The target is a PTS EIIA type-2 domain-containing protein from unclassified Candidatus Omnitrophota.

Target sequence: MQIDILEYLDKRDILFKIKGKGKKSVITFFVDHLISTKKVDKKYRKEIIKSLLQREEMGSTAIGGGVALPHARLESVKKVVLCLGISPQGINFDSLDGEPVYIIALLLSHHKEAGLHLKILALLARILKDKYFVQRLKEVSQQEEVISLLRRQQSLVE

Starting minibinder sequence: MKKILEKANRYFDKAAKYLEKGDNKKALKYIKKLAKVVRENGAEHPDEFFPLSVAVKIGYRIIAQ

Backbone model:
């Protein structure tokens, strides 16, 4: 079964202005955005942020090339939620190696959707390992451009 | 090389299938098989096997959860 990540990515959840000075504040910013677009319920804010940070403490979700894939599975998340952030100037997201992160793809899934969770993250890793594609993403400033680039890159890695 | 990558992708697909079914014993079996293929081939073919190495790490984490 083939995965289309664009089924899980609302263009309103593509971020170009990411606030935060460190991993916790950046993750908090993403979760608050997803609350504002009604992808997650405000009453689970603390639980979701805690789960994402606990995952980061078990080992960085940075995959190299300035890309991080923060993720968590929770009962409180009823549908797969993908949020993509692009920061050409770099974000202090993974203090262990000190390398800036330019692309953050945050994934939330229901606890029982472990197979789908794995498939989406693996596809994101394939798409985002291409450094030329990452550079192209850093150069665009509109959500529609990001969607077009992702569609093309996804078809190339399949 | 192409046949090795096809085998790795089959192990990945089975791992994801059994994770979705909640059968962590079978999922672990195929995660271990995938890990072996990645370990044996990743140094010679890093671009092809790097995404699968990420998948192995995520798969183990899901099962340990």
């Amino acid at each position: 079964m083939q995965i289309d990540i664009l089924e899980y990515l609302d263009k309103r959840d593509i971020l170009f202005k990411i606030k935060g000075k460190g991993k916790k504040s950046v993750i908090t910013f993403f979760v608050d955005h997803l609350i504002s677009t009604k992808k997650v319920d405000k009453k689970y804010r603390k639980e979701i942020i805690k789960s994402l940070l606990q995952r980061e403490e078990m080992g960085s979700t940075a995959i190299g090339g300035g890309v991080a894939l923060p993720h968590a599975r929770l009962e409180s998340v009823k549908k797969v939620v993908l949020c993509l952030g692009i920061s050409p100037q770099g974000i202090n997201f993974d203090s262990l190696d000190g390398e800036p992160v330019y692309i953050i793809a945050l994934l939330l899934s229901h606890h029982k959707e472990a197979g789908l969770h794995l498939k989406i993250l693996a596809l994101l890793a394939r798409i985002l390992k291409d450094k030329y594609f990452v550079q192209r993403l850093k150069e665009v400033s509109q959500q529609e451009e990001v969607i077009s680039l992702l569609r093309r890159q996804q078809s190339l890695v399949e | 090389m192409k046949k090795i990558l096809e085998k790795a992708n089959r192990y990945f697909d089975k791992a994801a299938k059994y994770l979705e079914k909640g059968d962590n014993k079978k999922a672990l079996k195929y995660i271990k098989k995938l890990a072996k293929v990645v370990r044996e081939n990743g140094a010679e073919h890093p671009d092809e096997f790097f995404p699968l190495s990420v998948a192995v790490k995520i798969g183990y984490r899901i099962i340990a959860q």

All structures and outcomes here are computed predictions, untested by experiment.

## Design 1: F12L

Problem: Is the F12L variant predicted to be a stronger binder than its parent, the starting design?

Solution: Yes, much stronger. In the binder's first helix, Phe12 lies against target Leu118, Lys119 and Ala122, while leucine touches only Leu118. Binder Asp13 gains a salt bridge to target Lys119 and binder Ala16 reaches target Gly115, although binder Asp47 loses its backbone hydrogen bond to target Lys129. The smaller side chain may let the helix settle better. This design becomes the parent.

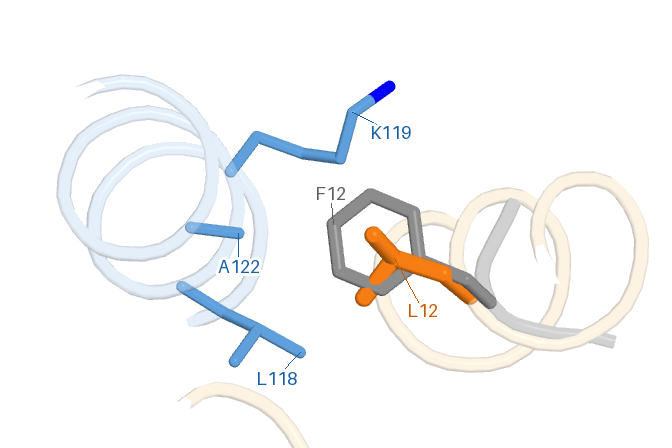
F12L with target Leu118, Lys119 and Ala122, showing the old side chain in gray, the new one in orange and target residues in blue. These views use one predicted model apiece and draw its polar contacts as dashes; the text counts only contacts that most of the models share.

## Design 2: A16S

Problem: Is the predicted effect of A16S on affinity positive, negative, or null?

Solution: Negative. Binder Ala16 rests against target Gly115 and Lys119. Serine keeps these contacts and adds a hydrogen bond to the Gly115 backbone, which perhaps fails to repay the cost of taking its hydroxyl out of water. Alanine stays.

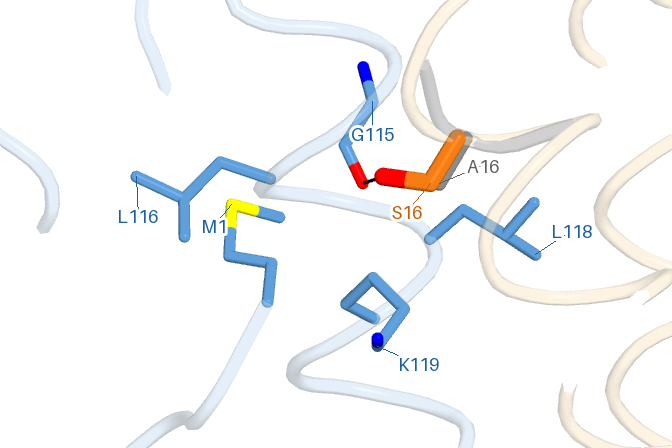
A16S with target Gly115, Leu118 and Lys119.

## Design 3: E20W

Problem: Which tag fits the predicted binding of E20W: better, worse, or tie?

Solution: Worse, by a wide margin. Glu20, in the binder's first helix, touches target Glu113 and Gly115 and hydrogen-bonds to the backbone of Gly115 and Leu116. The tryptophan variant cannot be placed reliably on the target, plausibly because a bulky ring cannot replace a carboxylate's hydrogen bonds. The parent stands.

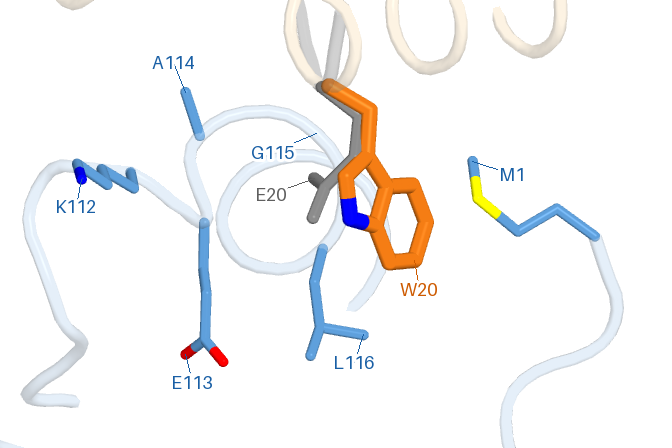
E20W with target Glu113, Gly115 and Leu116.

## Design 4: I62Q

Problem: How is predicted binding affected by I62Q?

Solution: Very negatively. Ile62, in the binder's third helix, sits against target His117 and Leu118. Glutamine instead meets target Arg73 and Ala114, hydrogen-bonding to the arginine and to the alanine's backbone. These polar contacts seem a poor exchange for hydrophobic packing, and the mutation is dropped.

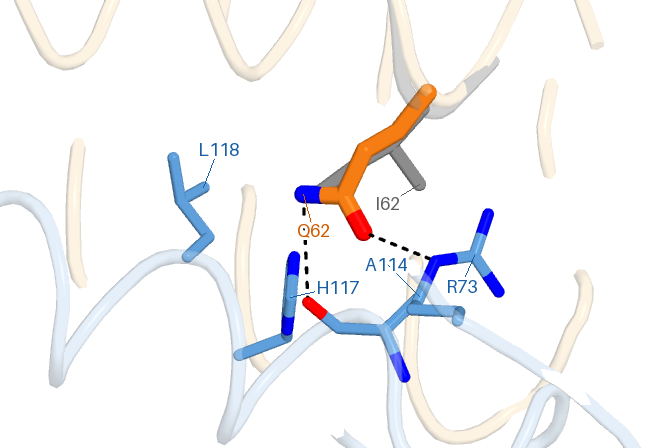
I62Q with target Arg73, Ala114, His117 and Leu118.

## Design 5: F50I

Problem: How would you describe the expected impact of F50I on binding?

Solution: Strongly negative, most likely. Phe50, in the binder's third helix, leans on Ile63 in a target loop, which the new isoleucine only grazes. The shorter, branched side chain probably lacks the necessary reach. The parent is unchanged.

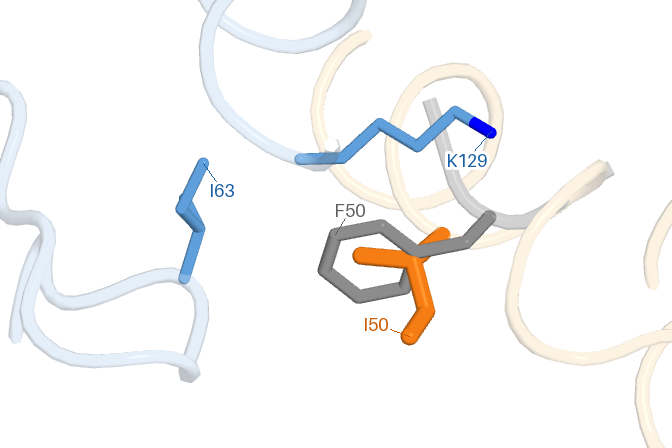
F50I with target Ile63 and Lys129.

## Design 6: K17E

Problem: Would you expect K17E to destabilise the binder–target complex?

Solution: No, the complex is predicted to be stabilised. Neither lysine nor glutamate at this position in the binder's first helix makes lasting contact with the target, so contacts do not explain the gain. A longer-range effect of reversing the charge is possible. K17E is carried forward.

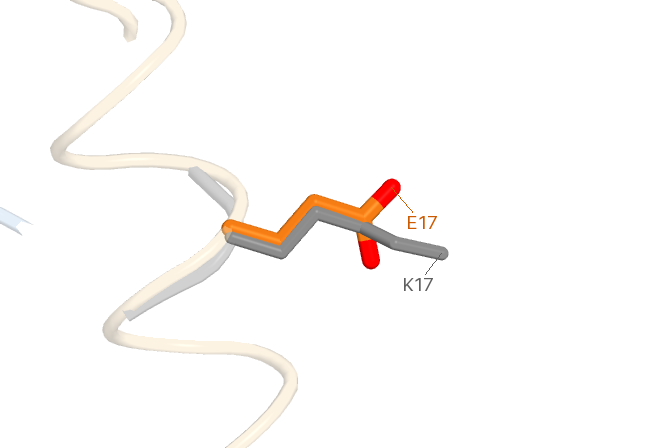
K17E, with no target residue near enough to draw.

## Design 7: F50H

Problem: Is the F50H variant predicted to be a stronger binder than the parent?

Solution: Yes, stronger. Where binder Phe50 makes nonpolar contact with target Ile63, histidine hydrogen-bonds to that residue's backbone. Taken with the isoleucine result, this suggests that a flat ring reaches the loop well and that a polar ring suits its backbone better still. F50H joins the parent.

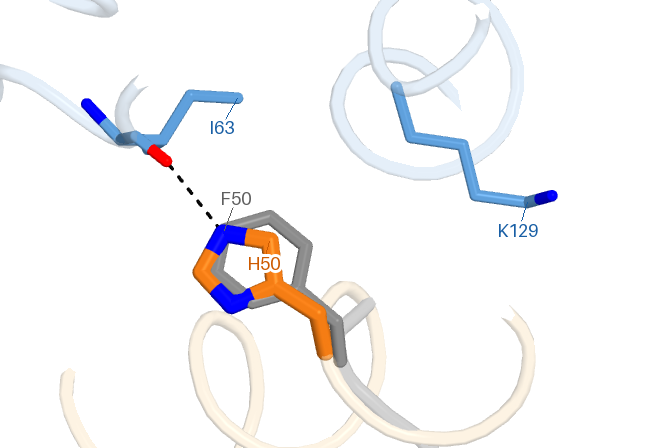
F50H with target Ile63 and Lys129.

## Design 8: A55V

Problem: Is the predicted effect of A55V on affinity positive, negative, or null?

Solution: Strongly negative. Ala55, in the binder's third helix, only brushes target Leu118 and Ala122. Valine presses against both, while binder Glu20 loses contact with target Glu113. The added bulk may act as a wedge that shifts the binder. Alanine is kept.

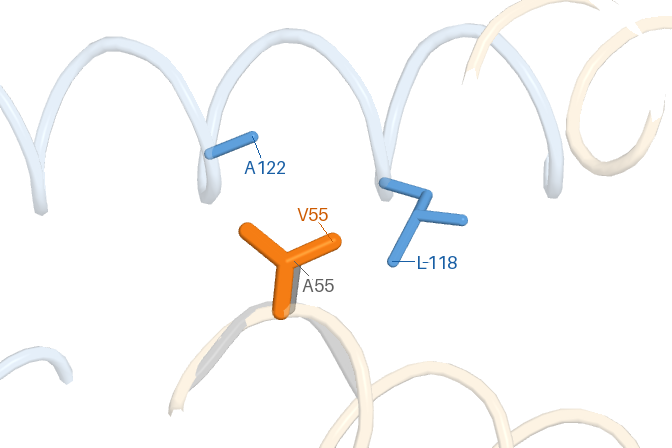
A55V with target Leu118 and Ala122.

## Design 9: V56I

Problem: Which tag fits the predicted binding of V56I: better, worse, or tie?

Solution: Tie. Neither binder Val56 nor its replacement consistently touches the target. Neighbouring Ala55 gains contact with target Ala122, to no evident benefit. A conservative change off the contact surface seems to matter little, and the parent stands.

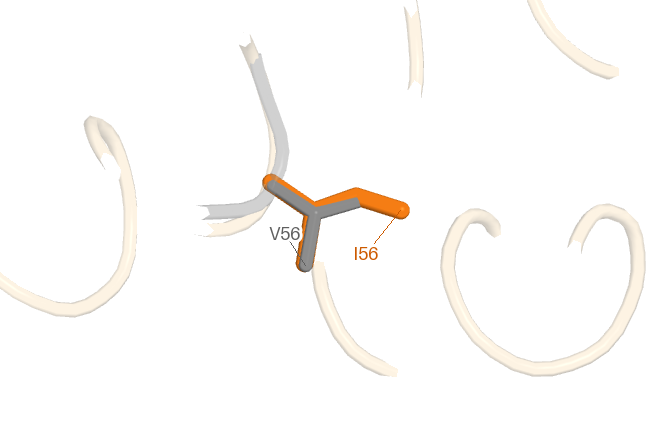
V56I, with no target residue close enough to show.

## Design 10: I58M

Problem: How is predicted binding affected by I58M?

Solution: Negatively. Ile58, in the binder's third helix, nestles against target Leu118 and Leu121. Methionine keeps Leu121 but trades Leu118 for target His71, while binder Ile62 gains contact with target His117. The stiffer isoleucine probably fits the leucine patch better, and it stays.

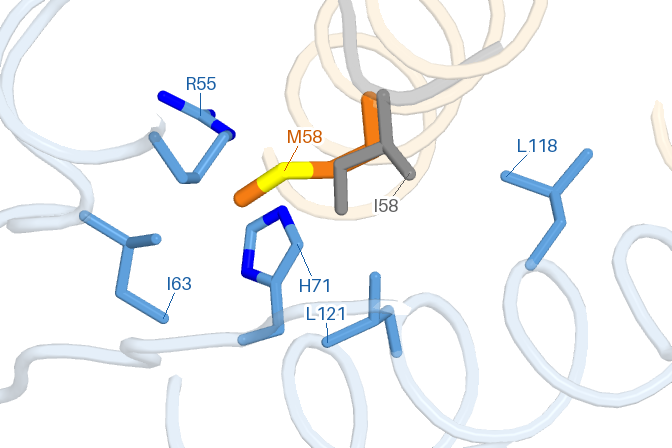
I58M with target His71, Leu118 and Leu121.

## Design 11: A16T

Problem: How would you describe the expected impact of A16T on binding?

Solution: Negative, most likely. Threonine adds target Leu118 to alanine's contacts with Gly115 and Lys119, and binder Leu19 and Ile58 reach target Gly115 and His71, respectively. However, binder Glu20 loses target Glu113 and its hydrogen bonds to the Gly115 and Leu116 backbone. As with serine, a larger, polar side chain seems ill suited to this close approach. The mutation is dropped.

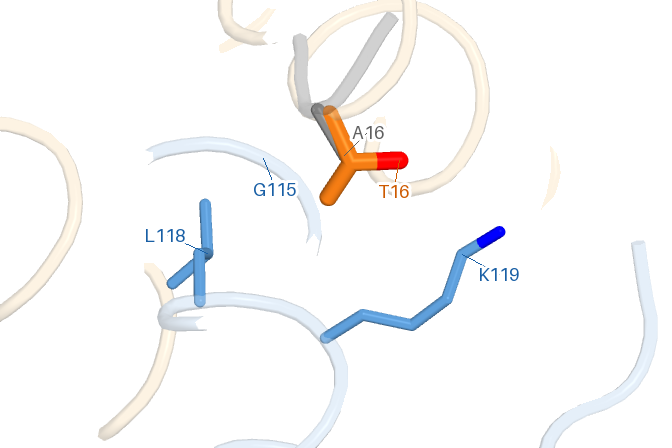
A16T with target Gly115, Leu118 and Lys119.

## Design 12: G59V

Problem: Would you expect G59V to destabilise the complex?

Solution: Yes, it is predicted to be greatly destabilised. Gly59, in the binder's third helix, scarcely meets target Leu118, whereas valine bears directly on it. Binder Ile62 picks up target Arg73 and Ala114, and binder Glu20 loses target Glu113. Glycine may leave room that Leu118 needs, and it is retained.

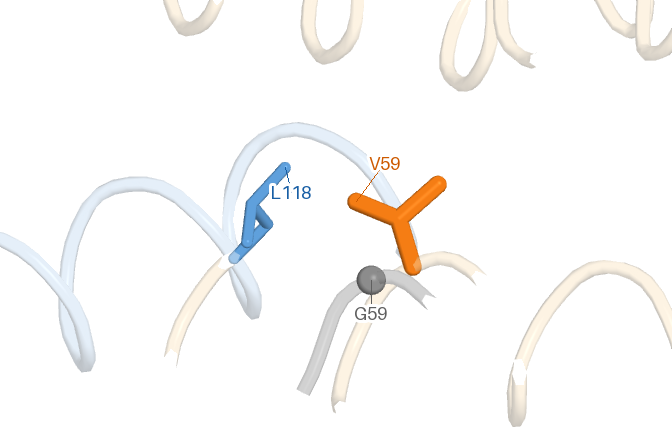
G59V with target Leu118.

## Design 13: P51D

Problem: Is the P51D variant predicted to be a stronger binder than the parent?

Solution: Yes, stronger. Pro51, in the binder's third helix, lies against target Ala125, Arg126 and Lys129. Aspartate keeps these contacts and adds salt bridges to Arg126 and Lys129. Binder Asn9 also gains a hydrogen bond to that arginine, as do the backbones of binder Asp47 and Glu48 to that lysine. Matching a positive patch with a negative charge probably explains the gain. P51D is carried forward.

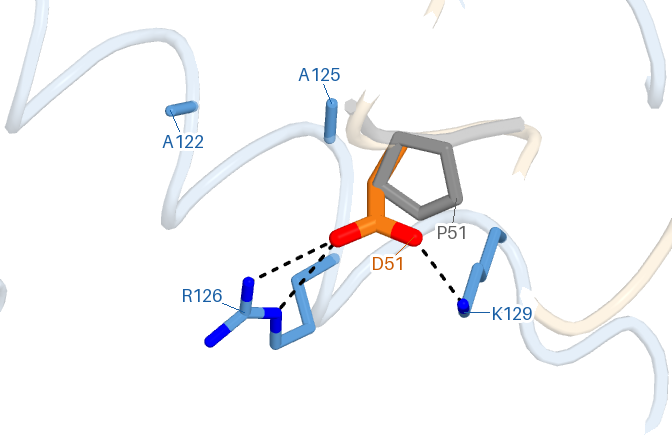
P51D with target Ala125, Arg126 and Lys129.

## Design 14: G59H

Problem: Is the predicted effect of G59H on affinity positive, negative, or null?

Solution: Strongly negative. Binder Gly59 just skims target Leu118, and with histidine there, no dependable arrangement of the complex emerges. The new contacts are therefore unknown, but crowding would fit both this result and the valine one. Glycine stays.

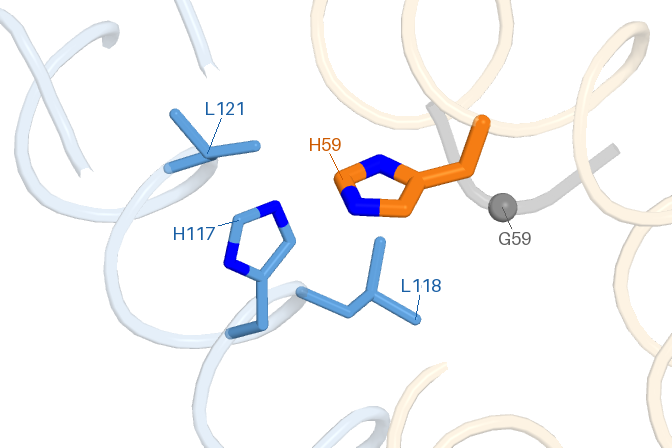
G59H with target His117, Leu118 and Leu121.

## Design 15: D13E

Problem: Which tag fits the predicted binding of D13E: better, worse, or tie?

Solution: Tie. Glutamate preserves the salt bridge that binder Asp13 makes with target Lys119. It adds a hydrogen bond to the backbone of target Met1, while binder Glu20 loses contact with target Glu113. Either acid appears to serve, and the parent is unchanged.

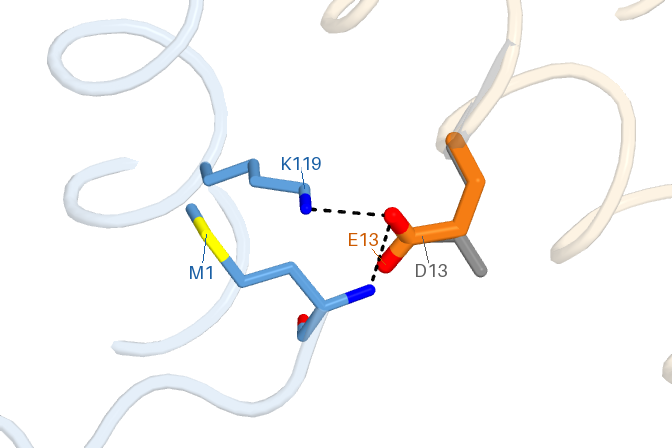
D13E with target Met1 and Lys119.

## Design 16: E20L

Problem: How is predicted binding affected by E20L?

Solution: Very negatively. Leucine's side chain cannot make binder Glu20's hydrogen bonds to the backbone of target Gly115 and Leu116, and the variant's placement is uncertain. Since leucine and tryptophan both fare badly, losing the carboxylate seems a likelier cause than size alone. Glutamate is kept.

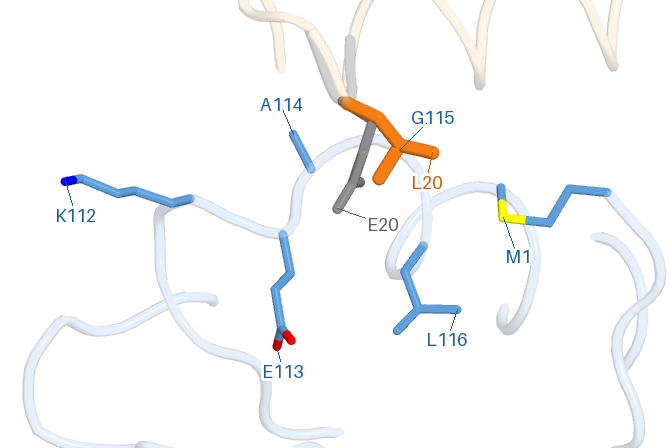
E20L laid onto the parent's pose, with target Glu113, Gly115 and Leu116.

## Design 17: L12F

Problem: How would you describe the expected impact of L12F on binding?

Solution: Negative, most likely. Restoring phenylalanine extends binder position 12 from target Leu118 to Lys119 and Ala122 again. Meanwhile, binder Ala16 loses target Gly115, binder Glu20 loses target Glu113, and binder Glu48 loses its backbone hydrogen bond to target Lys129. The ring seems to gain local contact at the expense of overall fit. Leucine stays.

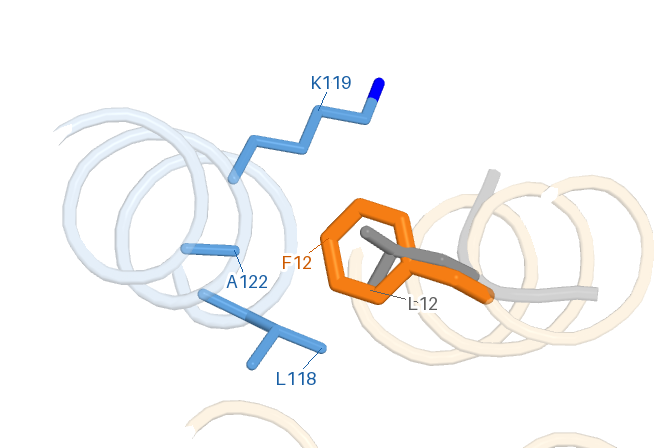
L12F with target Leu118, Lys119 and Ala122.

## Design 18: V54F

Problem: Would you expect V54F to destabilise the complex?

Solution: No, predicted stability stays about the same. Val54, in the binder's third helix, touches target Ile63 and Ala125. Phenylalanine also reaches target Leu69 and Leu121, and binder Ile62 meets target Arg73. There appears to be room for a ring, but the contacts do not reveal why it brings no gain. The parent stands.

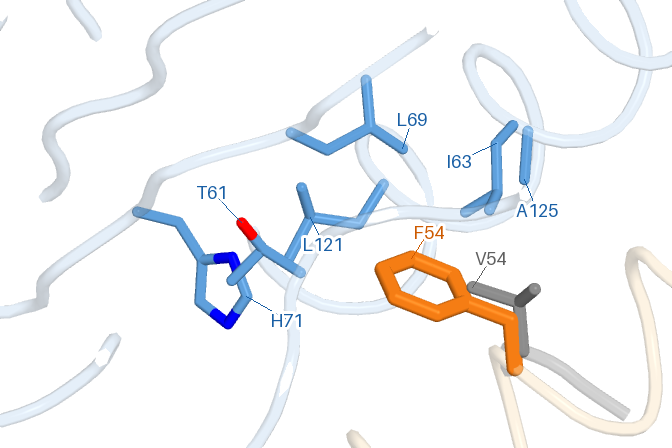
V54F with target Ile63, Leu69, Leu121 and Ala125.

## What the predictions favor

The best design combines F12L, K17E, F50H and P51D, and is predicted to bind far better than the start.

Final sequence: MKKILEKANRYLDKAAEYLEKGDNKKALKYIKKLAKVVRENGAEHPDEFHDLSVAVKIGYRIIAQ

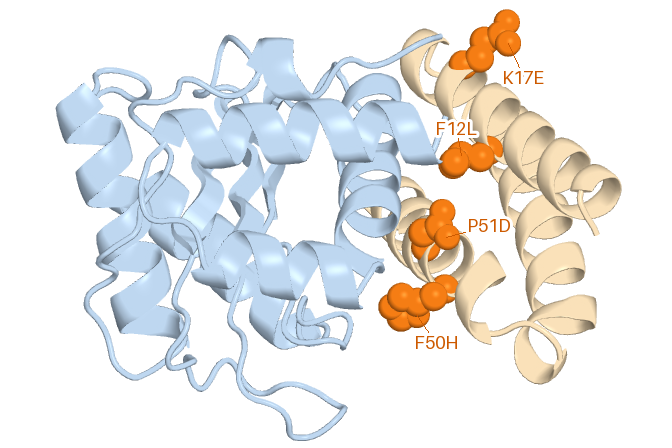
The final complex, with the target in pale blue, the binder in pale orange and side chains that differ from the start as orange spheres.

The predictions favor a hydrophobic centre around target Leu118, formed by binder Leu12, Leu19, Ile58 and Ile62. Beside it they favor small binder residues: Ala16, Ala55 and Gly59.

Around that centre, they favor matched polar groups. Binder Glu20 holds the backbone of target Gly115 and Leu116, and binder His50 holds that of target Ile63. Binder Asp51 pairs with target Arg126 and Lys129, and either acid at binder position 13 pairs with target Lys119. Glutamate is preferred to lysine at binder position 17, while positions 54 and 56 tolerate the larger hydrophobic residues tried.

On the binder, the predictions argue against added bulk at 12, 16, 55 and 59, hydrophobic replacements at 20, isoleucine at 50, and mutations at 58 or 62 that give up contact with target Leu118.